Designing a minibinder against a HIRAN domain-containing protein

The target was a HIRAN domain-containing protein from Pseudomonadota.

Target sequence: MTDVSDRDEKPGRAAIVAGTGHKNENGASRARLIQRHCRKDMEIQLRREPSNPYDSNAISVWMPVPRFLFWGTKHVQIGYIKSRRAKSLAPVMDKGVKVEAFVHSFWAPDDLLIPRVSLSLYY

Starting binder sequence: MSEKERLKKRHEELVKEQEELLEELERLIREKGLEGKSKYLNELVNQSREVLEEMREDLEYFPEEPPHQIGIDIEEYELFKEAMKREIRKLKR

Structure prediction before any mutation:
Amino acid sequence: MTDVSDRDEKPGRAAIVAGTGHKNENGASRARLIQRHCRKDMEIQLRREPSNPYDSNAISVWMPVPRFLFWGTKHVQIGYIKSRRAKSLAPVMDKGVKVEAFVHSFWAPDDLLIPRVSLSLYY
Amino acid sequence: MSEKERLKKRHEELVKEQEELLEELERLIREKGLEGKSKYLNELVNQSREVLEEMREDLEYFPEEPPHQIGIDIEEYELFKEAMKREIRKLKR
């Protein structure tokens, strides 16, 4: 029997989430969503945005939250991978490599307008 | 001066301002005997150091950054700086 599922075999690669102080298109505050729902080690969904008019390397960061009726989860955007990291990561994702992302740390006190969120990436 | 050169200059100014605020924050915490006494202040100092490192790394990669993204980064750094200033003012009272 081999122990091949141990995520701790390689350290995760760091990524900082930008734009955590902005509102989503529906008016929802990303900071409030992070304050209410973000947890260490929570799995994060990364979505490529190759048609983004400001950055063709854009990768949006989506956090799971409970649905109103508690059936499954929905994902809400909490920001973007910083462009510096996205430049190297986007080509990897475009080749079809699965990138797993988890919350490494966060700091979102009630009076902070720009929550701090960092991710560990595995690929 | 191009917009990207103006943004770079502002970013360099923000690095210096962040360095000064971090030194002042750490000094005030020592003067008030608060090392290790406030989880919030300890985390603020740690996050302030991380923000400074981010700012320096951003400048290293500045020629490759899209201007819109540079603007967003600066806006978020400005807001973090204002949070630091607020806490420094509280400590001086």
């Amino acid at each position: 029997m081999t122990d091949v599922s141990d995520r701790d075999e390689k350290p995760g690669r760091a990524a900082i989430v930008a734009g955590t102080g902005h509102k989503n298109e529906n008016g929802a505050s990303r900071a409030r969503l992070i304050q209410r729902h973000c947890r260490k080690d929570m799995e994060i969904q990364l979505r490529r945005e190759p048609s983004n008019p400001y950055d063709s390397n854009a990768i949006s960061v989506w956090m799971p939250v409970p649905r109103f009726l508690f059936w499954g989860t929905k994902h809400v955007q909490i920001g973007y991978i910083k462009s510096r990291r996205a430049k190297s990561l986007a080509p990897v994702m475009d080749k079809g490599v699965k990138v797993e992302a988890f919350v490494h740390s966060f700091w979102a006190p009630d009076d902070l307008l720009i929550p701090r969120v960092s991710l560990s990436l595995y690929y | 001066m191009s917009e990207k050169e103006r943004l770079k200059k502002r970013h360099e100014e923000l690095v210096k301002e962040q360095e000064e605020l971090l030194e002042e924050l750490e000094r005030l915490i020592r003067e008030k005997g608060l090392e290790g006494k406030s989880k919030y202040l300890n985390e603020l100092v740690n996050q302030s150091r991380e923000v400074l490192e981010e700012m320096r790394e951003d400048l290293e990669y500045f020629p490759e950054e899209p201007p819109h993204q540079i603007g967003i980064d600066i806006e978020e750094y400005e807001l973090f700086k204002e949070a630091m200033k607020r806490e420094i003012r509280k400590l001086k009272r």

All structures and changes in binding described here were predicted by computation, and none was checked by experiment.

1. The first candidate made two swaps in binder helix 3, Leu79 to Met and Arg86 to Pro. Leu79 had rested on target Ile114, and Arg86 had hydrogen-bonded to the backbone of target Asp111. In the prediction, this variant performed worse than the starting design, which was retained. Met79 reached target Leu113 as well as Ile114, but Pro86 made no lasting contact. Proline cannot replace arginine's hydrogen bond and tends to disrupt helices, a plausible cost, although either swap could have contributed.

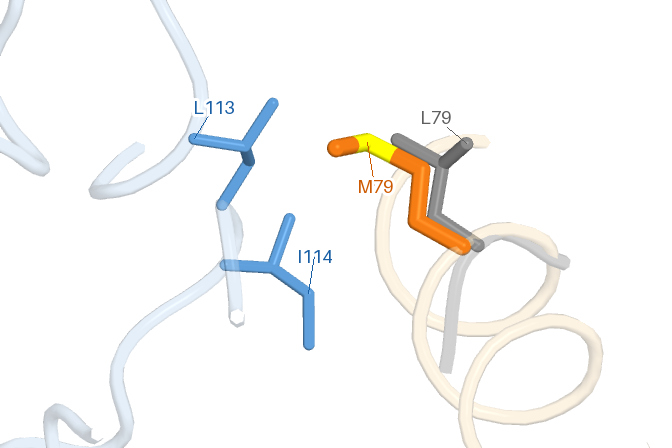
Leu79 to Met beside target Leu113 and Ile114, with the old side chain in gray, the new one in orange and target residues in blue. In every panel, a dashed line is a polar contact in that particular model; the text counts only contacts that most of the models share.

2. Binder Leu79, the neighbor of target Ile114, was next changed alone, to Phe. This variant was expected to bind less tightly than the starting design. The ring touched target Leu113 and Ile114, but binder Glu76 lost its packing against target Gly19 and its hydrogen bond to the Thr20 backbone. The extra bulk may have disturbed the fit one helical turn away.

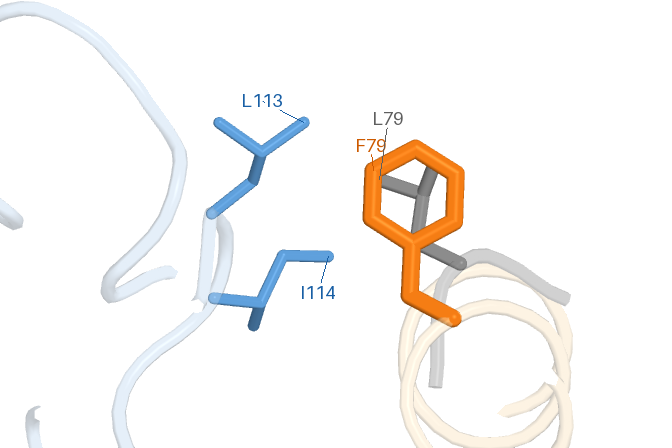
Leu79 to Phe, shown with target Leu113 and Ile114.

3. Glu87 to Ala replaced a helix 3 carboxylate that had sat close to another, on target Asp111. The swap was a predicted improvement, and this candidate became the best design so far. Ala87 had no persistent contact with the target, while binder Phe80 settled against target Ile114. The likeliest explanation was relief of repulsion between like charges, which requires no new contact from the replacement.

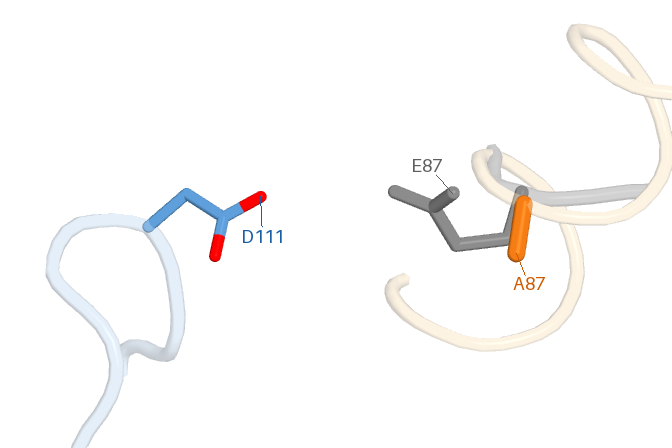
Glu87 to Ala, shown with target Asp111.

4. With Ala87 in place, helix 3 received Gln69 to Lys and Glu76 to Tyr. Gln69 had lain against target Ser83, while Glu76 had touched target Ile114 and hydrogen-bonded to the backbone of Gly19 and Thr20. After these swaps, the binder was predicted to hold more loosely, and neither was kept. Lys69 moved to target Asp55. Tyr76 stayed on Ile114 and bonded to that residue's backbone instead, and binder Arg86 lost its hydrogen bond to target Asp111. A carboxylate probably suited the Gly19 loop better than a phenol, but the two swaps were not separated.

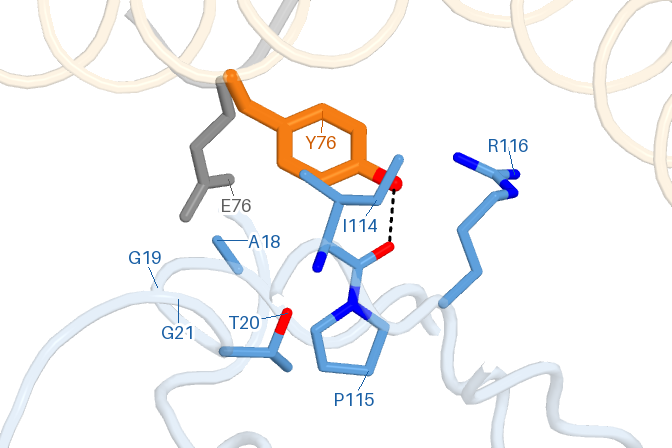
Glu76 to Tyr among target residues including Gly19, Thr20, Ile114 and Arg116.

5. This candidate paired Glu65 to Ile, in the loop before helix 3, with Gln69 to Ser. Glu65 had hydrogen-bonded to target Ser83, and Gln69 had leaned on the same residue. Relative to the best design so far, the pair made the modelled interaction stronger, and both were carried forward with Ala87. Ile65 only grazed Ser83, and Ser69 only brushed target Asp55 and Ser83. Meanwhile, target Lys82 exchanged a salt bridge with binder Asp73 for one with binder Glu54. That rearrangement may have helped, but the local contacts did not explain the gain, and neither swap could be credited alone.

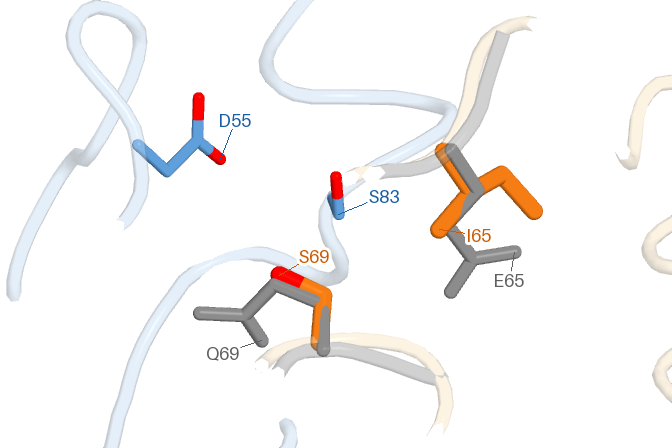
Gln69 to Ser and Glu65 to Ile, shown with target Asp55 and Ser83.

6. Tyr40 to Val and Glu54 to Asp shortened two side chains on helix 2. Tyr40 had covered target Trp107 and Pro109, while Glu54 had touched target Ile16 and formed salt bridges with Lys82 and Arg116. The predicted direction for binding was steeply downward, and the pair was dropped. Val40 fell out of steady contact, and Asp54 retained only the bridge to Arg116. Lost reach at either site, or at both, could have accounted for the drop.

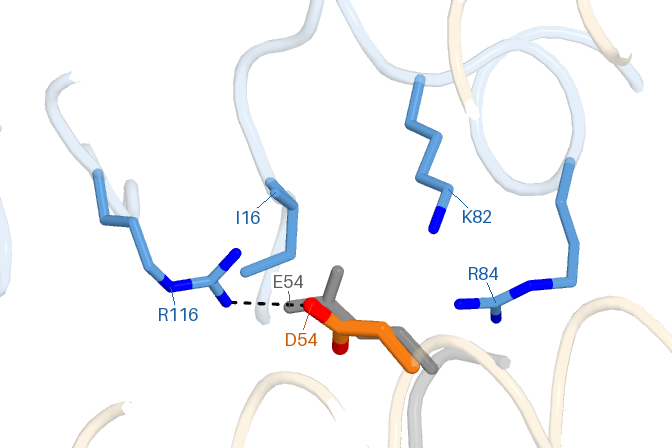
Glu54 to Asp, shown with target Ile16, Lys82, Arg84 and Arg116.

7. His11 to Asn came together with Tyr61 to Ser. His11, on helix 1, had made no regular contact with the target, whereas Tyr61, on helix 2, had lain along target Arg84. Against the target, the variant's computed performance was on par with the best design so far, and it was not adopted. Asn11 remained outside the interface and Ser61 still met Arg84, suggesting that this contact did not require an aromatic ring.

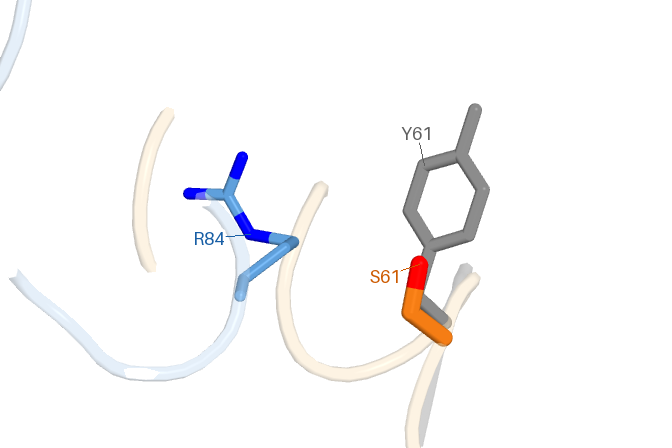
Tyr61 to Ser, shown with target Arg84.

8. The next swaps were Glu54 to Lys and Arg86 to Ala. Binder Glu54 had engaged target Ile16, Lys82 and Arg116, and Arg86 by now held target Asp111 through a salt bridge as well as the backbone hydrogen bond. The variant was expected to bind far less tightly than the best design so far and was discarded. It could not be placed reliably on the target, so its contacts were unknown. Lysine would presumably be repelled by Lys82 and Arg116, and alanine could not pair with Asp111, but their shares of the loss remained unresolved.

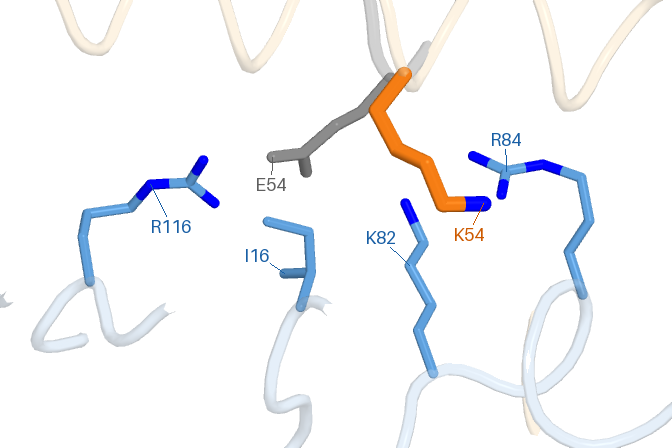
Glu54 to Lys, with the variant laid onto the earlier design's pose beside target Ile16, Lys82, Arg84 and Arg116.

9. Glu64 to Arg reversed a charge at the end of helix 2, where the glutamate had touched target Lys87. By prediction the swap was a wash, and Glu64 stayed. Arg64 touched Lys87 too. The glutamate had formed no salt bridge there, which may explain why the sign of the charge mattered so little.

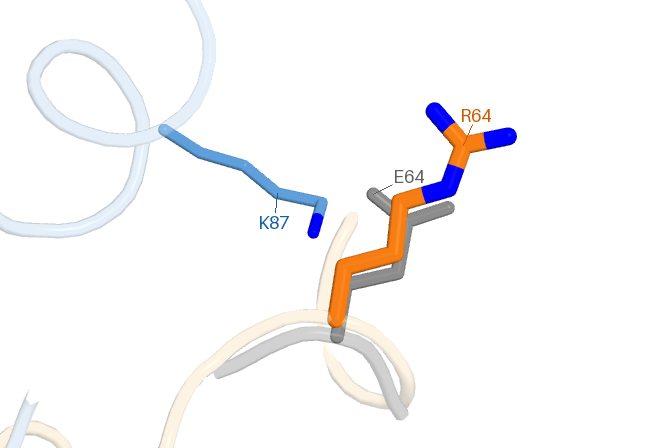
Glu64 to Arg, shown with target Lys87.

10. His68 to Leu and Glu76 to Leu both fell on helix 3. His68 had sat against target Tyr54, and Glu76 had touched target Ile114 while hydrogen-bonding to the Gly19 backbone. After the swaps, the binder was predicted to hold much more loosely, so both were set aside. The leucines preserved the packing on Tyr54 and Ile114, but the bond to Gly19 disappeared, as did the salt bridge from binder Asp58 to target Arg84. As in candidate 4, this pointed to a need for a hydrogen-bond acceptor at position 76, although Glu76 was never changed alone.

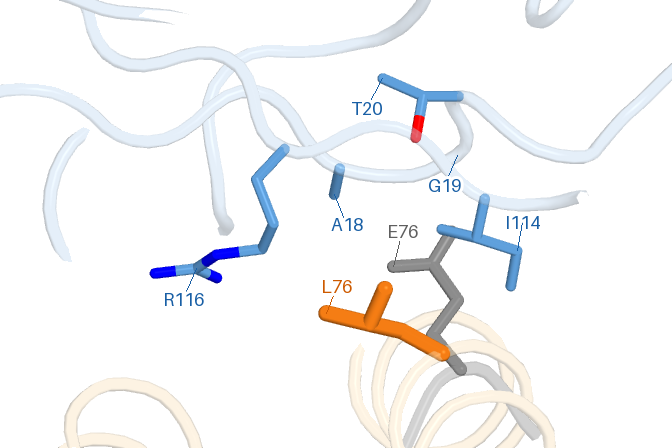
Glu76 to Leu, shown with target Ala18, Gly19, Thr20, Ile114 and Arg116.

11. Glu54 to Tyr and Asp58 to Asn neutralized neighboring turns of helix 2. Glu54 had touched target Ile16 and paired with Lys82 and Arg116, while Asp58 had paired with target Lys82 and Arg84. Relative to the best design so far, the swaps made the computed interaction much weaker, and they were not kept. The binder's new tyrosine rested on Lys82, and Asn58 found no stable partner. Binder Asp73 regained its bridge to Lys82, but binder Tyr77 lost its hydrogen bond there. Removing both acids from this basic patch was probably costly, and the ring's bulk may have added to the cost.

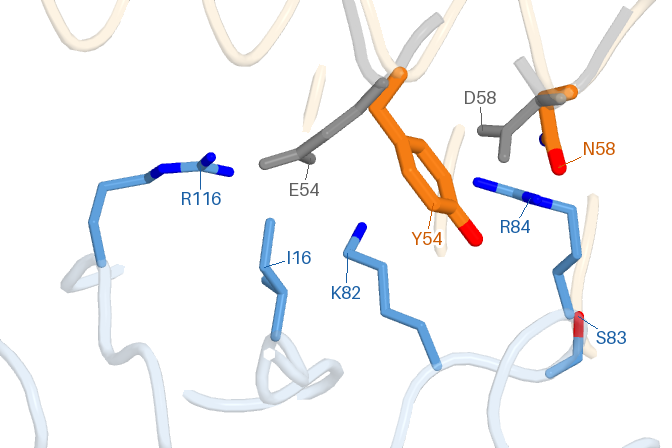
Glu54 to Tyr and Asp58 to Asn, shown with target Ile16, Lys82, Ser83, Arg84 and Arg116.

12. Glu50 to Pro replaced a residue in the middle of helix 2 that had formed a salt bridge with target Arg116. The predicted direction for binding was downward, so Glu50 remained. Pro50 hardly reached Arg116, binder Phe80 came away from that arginine, and binder Arg86 lost its hydrogen bond to target Asp111. Both the missing charge and proline's strain on the helix were plausible causes.

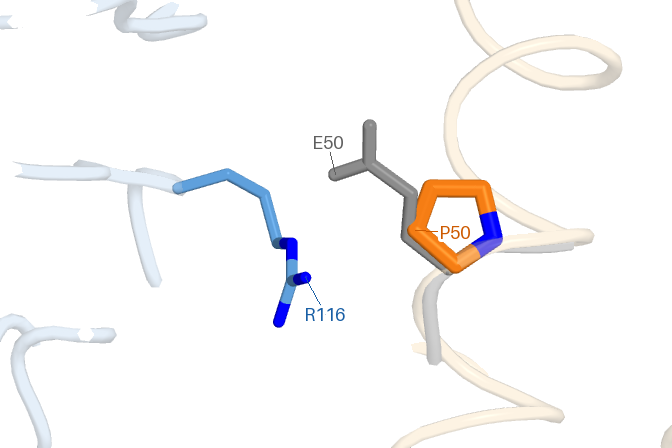
Glu50 to Pro, shown with target Arg116.

13. Tyr40 to Val returned, this time with Tyr61 to Trp. Tyr40 had lain against target Trp107 and Pro109, and Tyr61 against target Arg84. In the prediction, the variant performed worse than the best design so far and was dropped. Trp61 maintained the Arg84 contact, whereas Val40 again lost hold of the target. Binder Phe80 picked up target Trp107, and the hydrogen bond from binder Arg86 to target Asp111 was lost. Since position 61 had tolerated serine, the missing ring at 40 was the likelier cause, though a penalty from tryptophan could not be excluded.

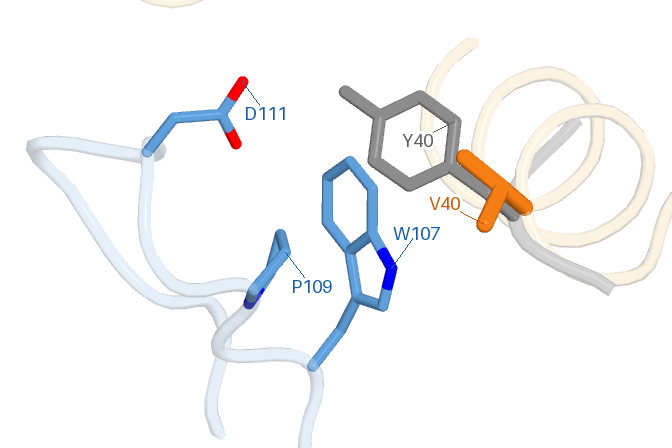
Tyr40 to Val, shown with target Trp107, Pro109 and Asp111.

14. Val51 to Ile added a carbon to a helix 2 side chain that had pressed against target Arg116. The variant was expected to bind about as well as the best design so far, and Val51 was retained. Ile51 kept the same partner. Binder Glu76 and Leu79 gained contacts with the target's loops, while binder Phe80 left Arg116. The site apparently accepted either branched hydrophobic residue, with the shifts elsewhere perhaps cancelling.

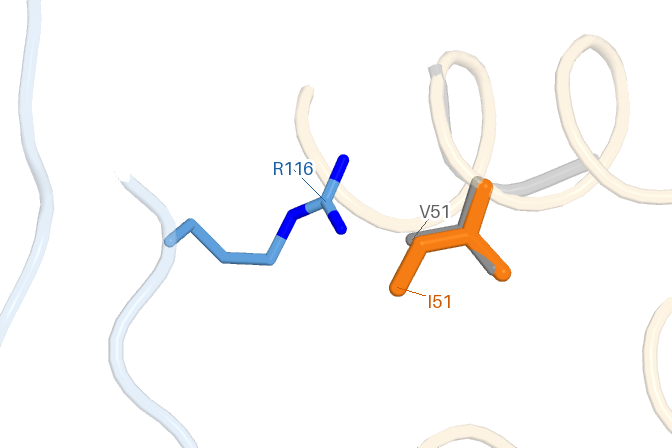
Val51 to Ile, shown with target Arg116.

15. This candidate combined Glu54 to Ile with Asp58 to Glu. Glu54 had contacted target Ile16, Lys82 and Arg116, and Asp58 had bridged to target Lys82 and Arg84. The pair was computed to be a wash and was not carried forward. Ile54 only skimmed the glutamate's former partners, but Glu58 kept a salt bridge to Lys82, and binder Asp73 joined it there. An acid at 54 therefore seemed dispensable in this setting, possibly because other carboxylates compensated. Unlike candidate 11, this one retained a charge at 58 and put no ring at 54.

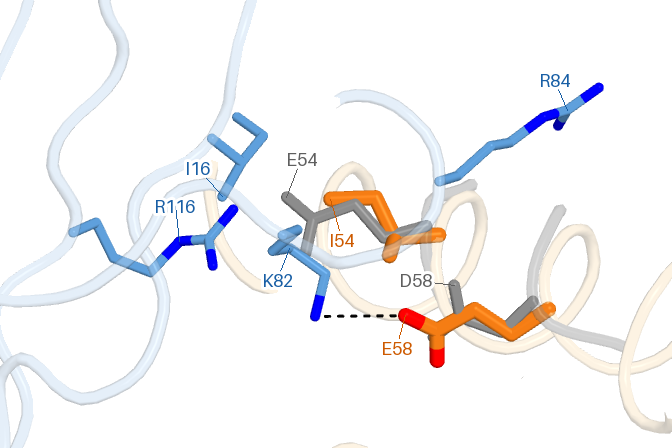
Glu54 to Ile and Asp58 to Glu, shown with target Ile16, Lys82, Arg84 and Arg116.

16. Asp58 to Met, on its own, replaced the binder acid that had paired with target Lys82 and Arg84. After the swap, the binder was predicted to hold much as before, and Asp58 stayed. Met58 made no sustained contact, but binder Asp73 again took up Lys82. With Glu54 and Glu57 still present, the binder probably had enough acidic groups nearby to spare this one.

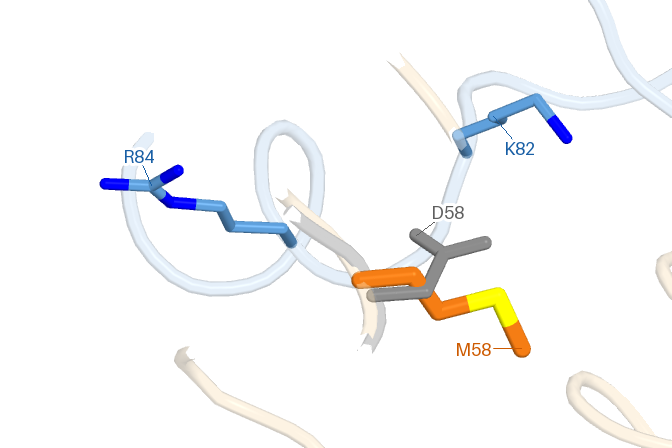
Asp58 to Met, shown with target Lys82 and Arg84.

17. Phe80 to Val removed a helix 3 ring that had rested against target Arg116. Relative to the best design so far, the swap made the predicted interaction far weaker, and it was rejected. Val80 made only glancing contact with target Leu112 and Arg116, and binder Tyr40 lost its packing against target Trp107. An aromatic face suits arginine's flat, positively charged end, and valine was probably too small to fill the space or support the packing nearby.

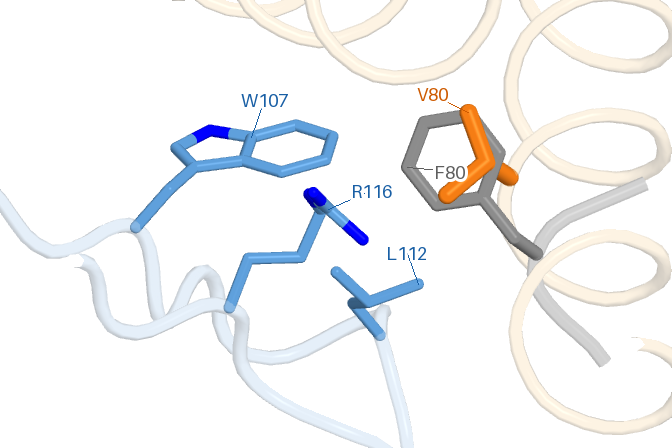
Phe80 to Val, shown with target Trp107, Leu112 and Arg116.

The best design overall was candidate 5, carrying Glu65 to Ile, Gln69 to Ser and Glu87 to Ala. It was predicted to bind far better than the starting design, and its interface was modelled with confidence.

Final binder sequence: MSEKERLKKRHEELVKEQEELLEELERLIREKGLEGKSKYLNELVNQSREVLEEMREDLEYFPEIPPHSIGIDIEEYELFKEAMKRAIRKLKR

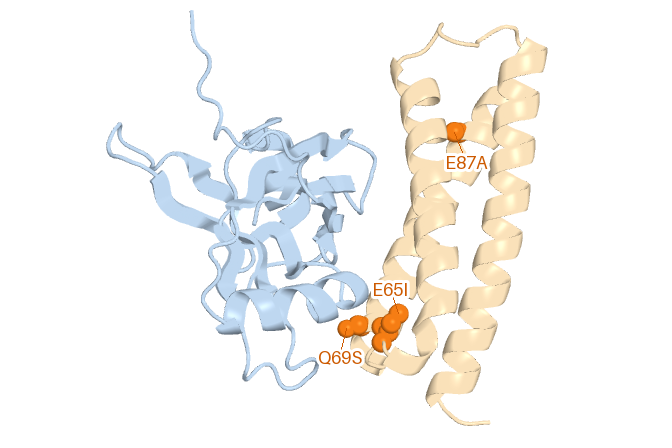
The whole final complex, with the target in pale blue, the binder in pale orange and the side chains that differ from the start as orange spheres.

The predictions favored a binder that combined aromatic packing with an acidic face. The clearest single requirement was a large side chain at position 80, where Phe lay against target Arg116. Paired swaps also supported Tyr40 against target Trp107 and Pro109, and Glu76 at the backbone of target Gly19. Leu was preferred to Phe at position 79, beside target Ile114, while either Val or Ile served at 51.

Binder Glu50, Glu54, Glu57 and Asp58 complemented the basic patch of target Lys82, Arg84 and Arg116. The charge at 54 or 58 could be spared in some settings, but the candidate lacking both fared much worse. Near target Asp111, the predictions favored a small neutral residue at 87 and, less certainly, arginine at 86. Positions 61 and 64 appeared more forgiving. The changes to avoid were placing like charges across the interface, putting proline in the contacting helices, and trimming the rings at 40 and 80 to valine.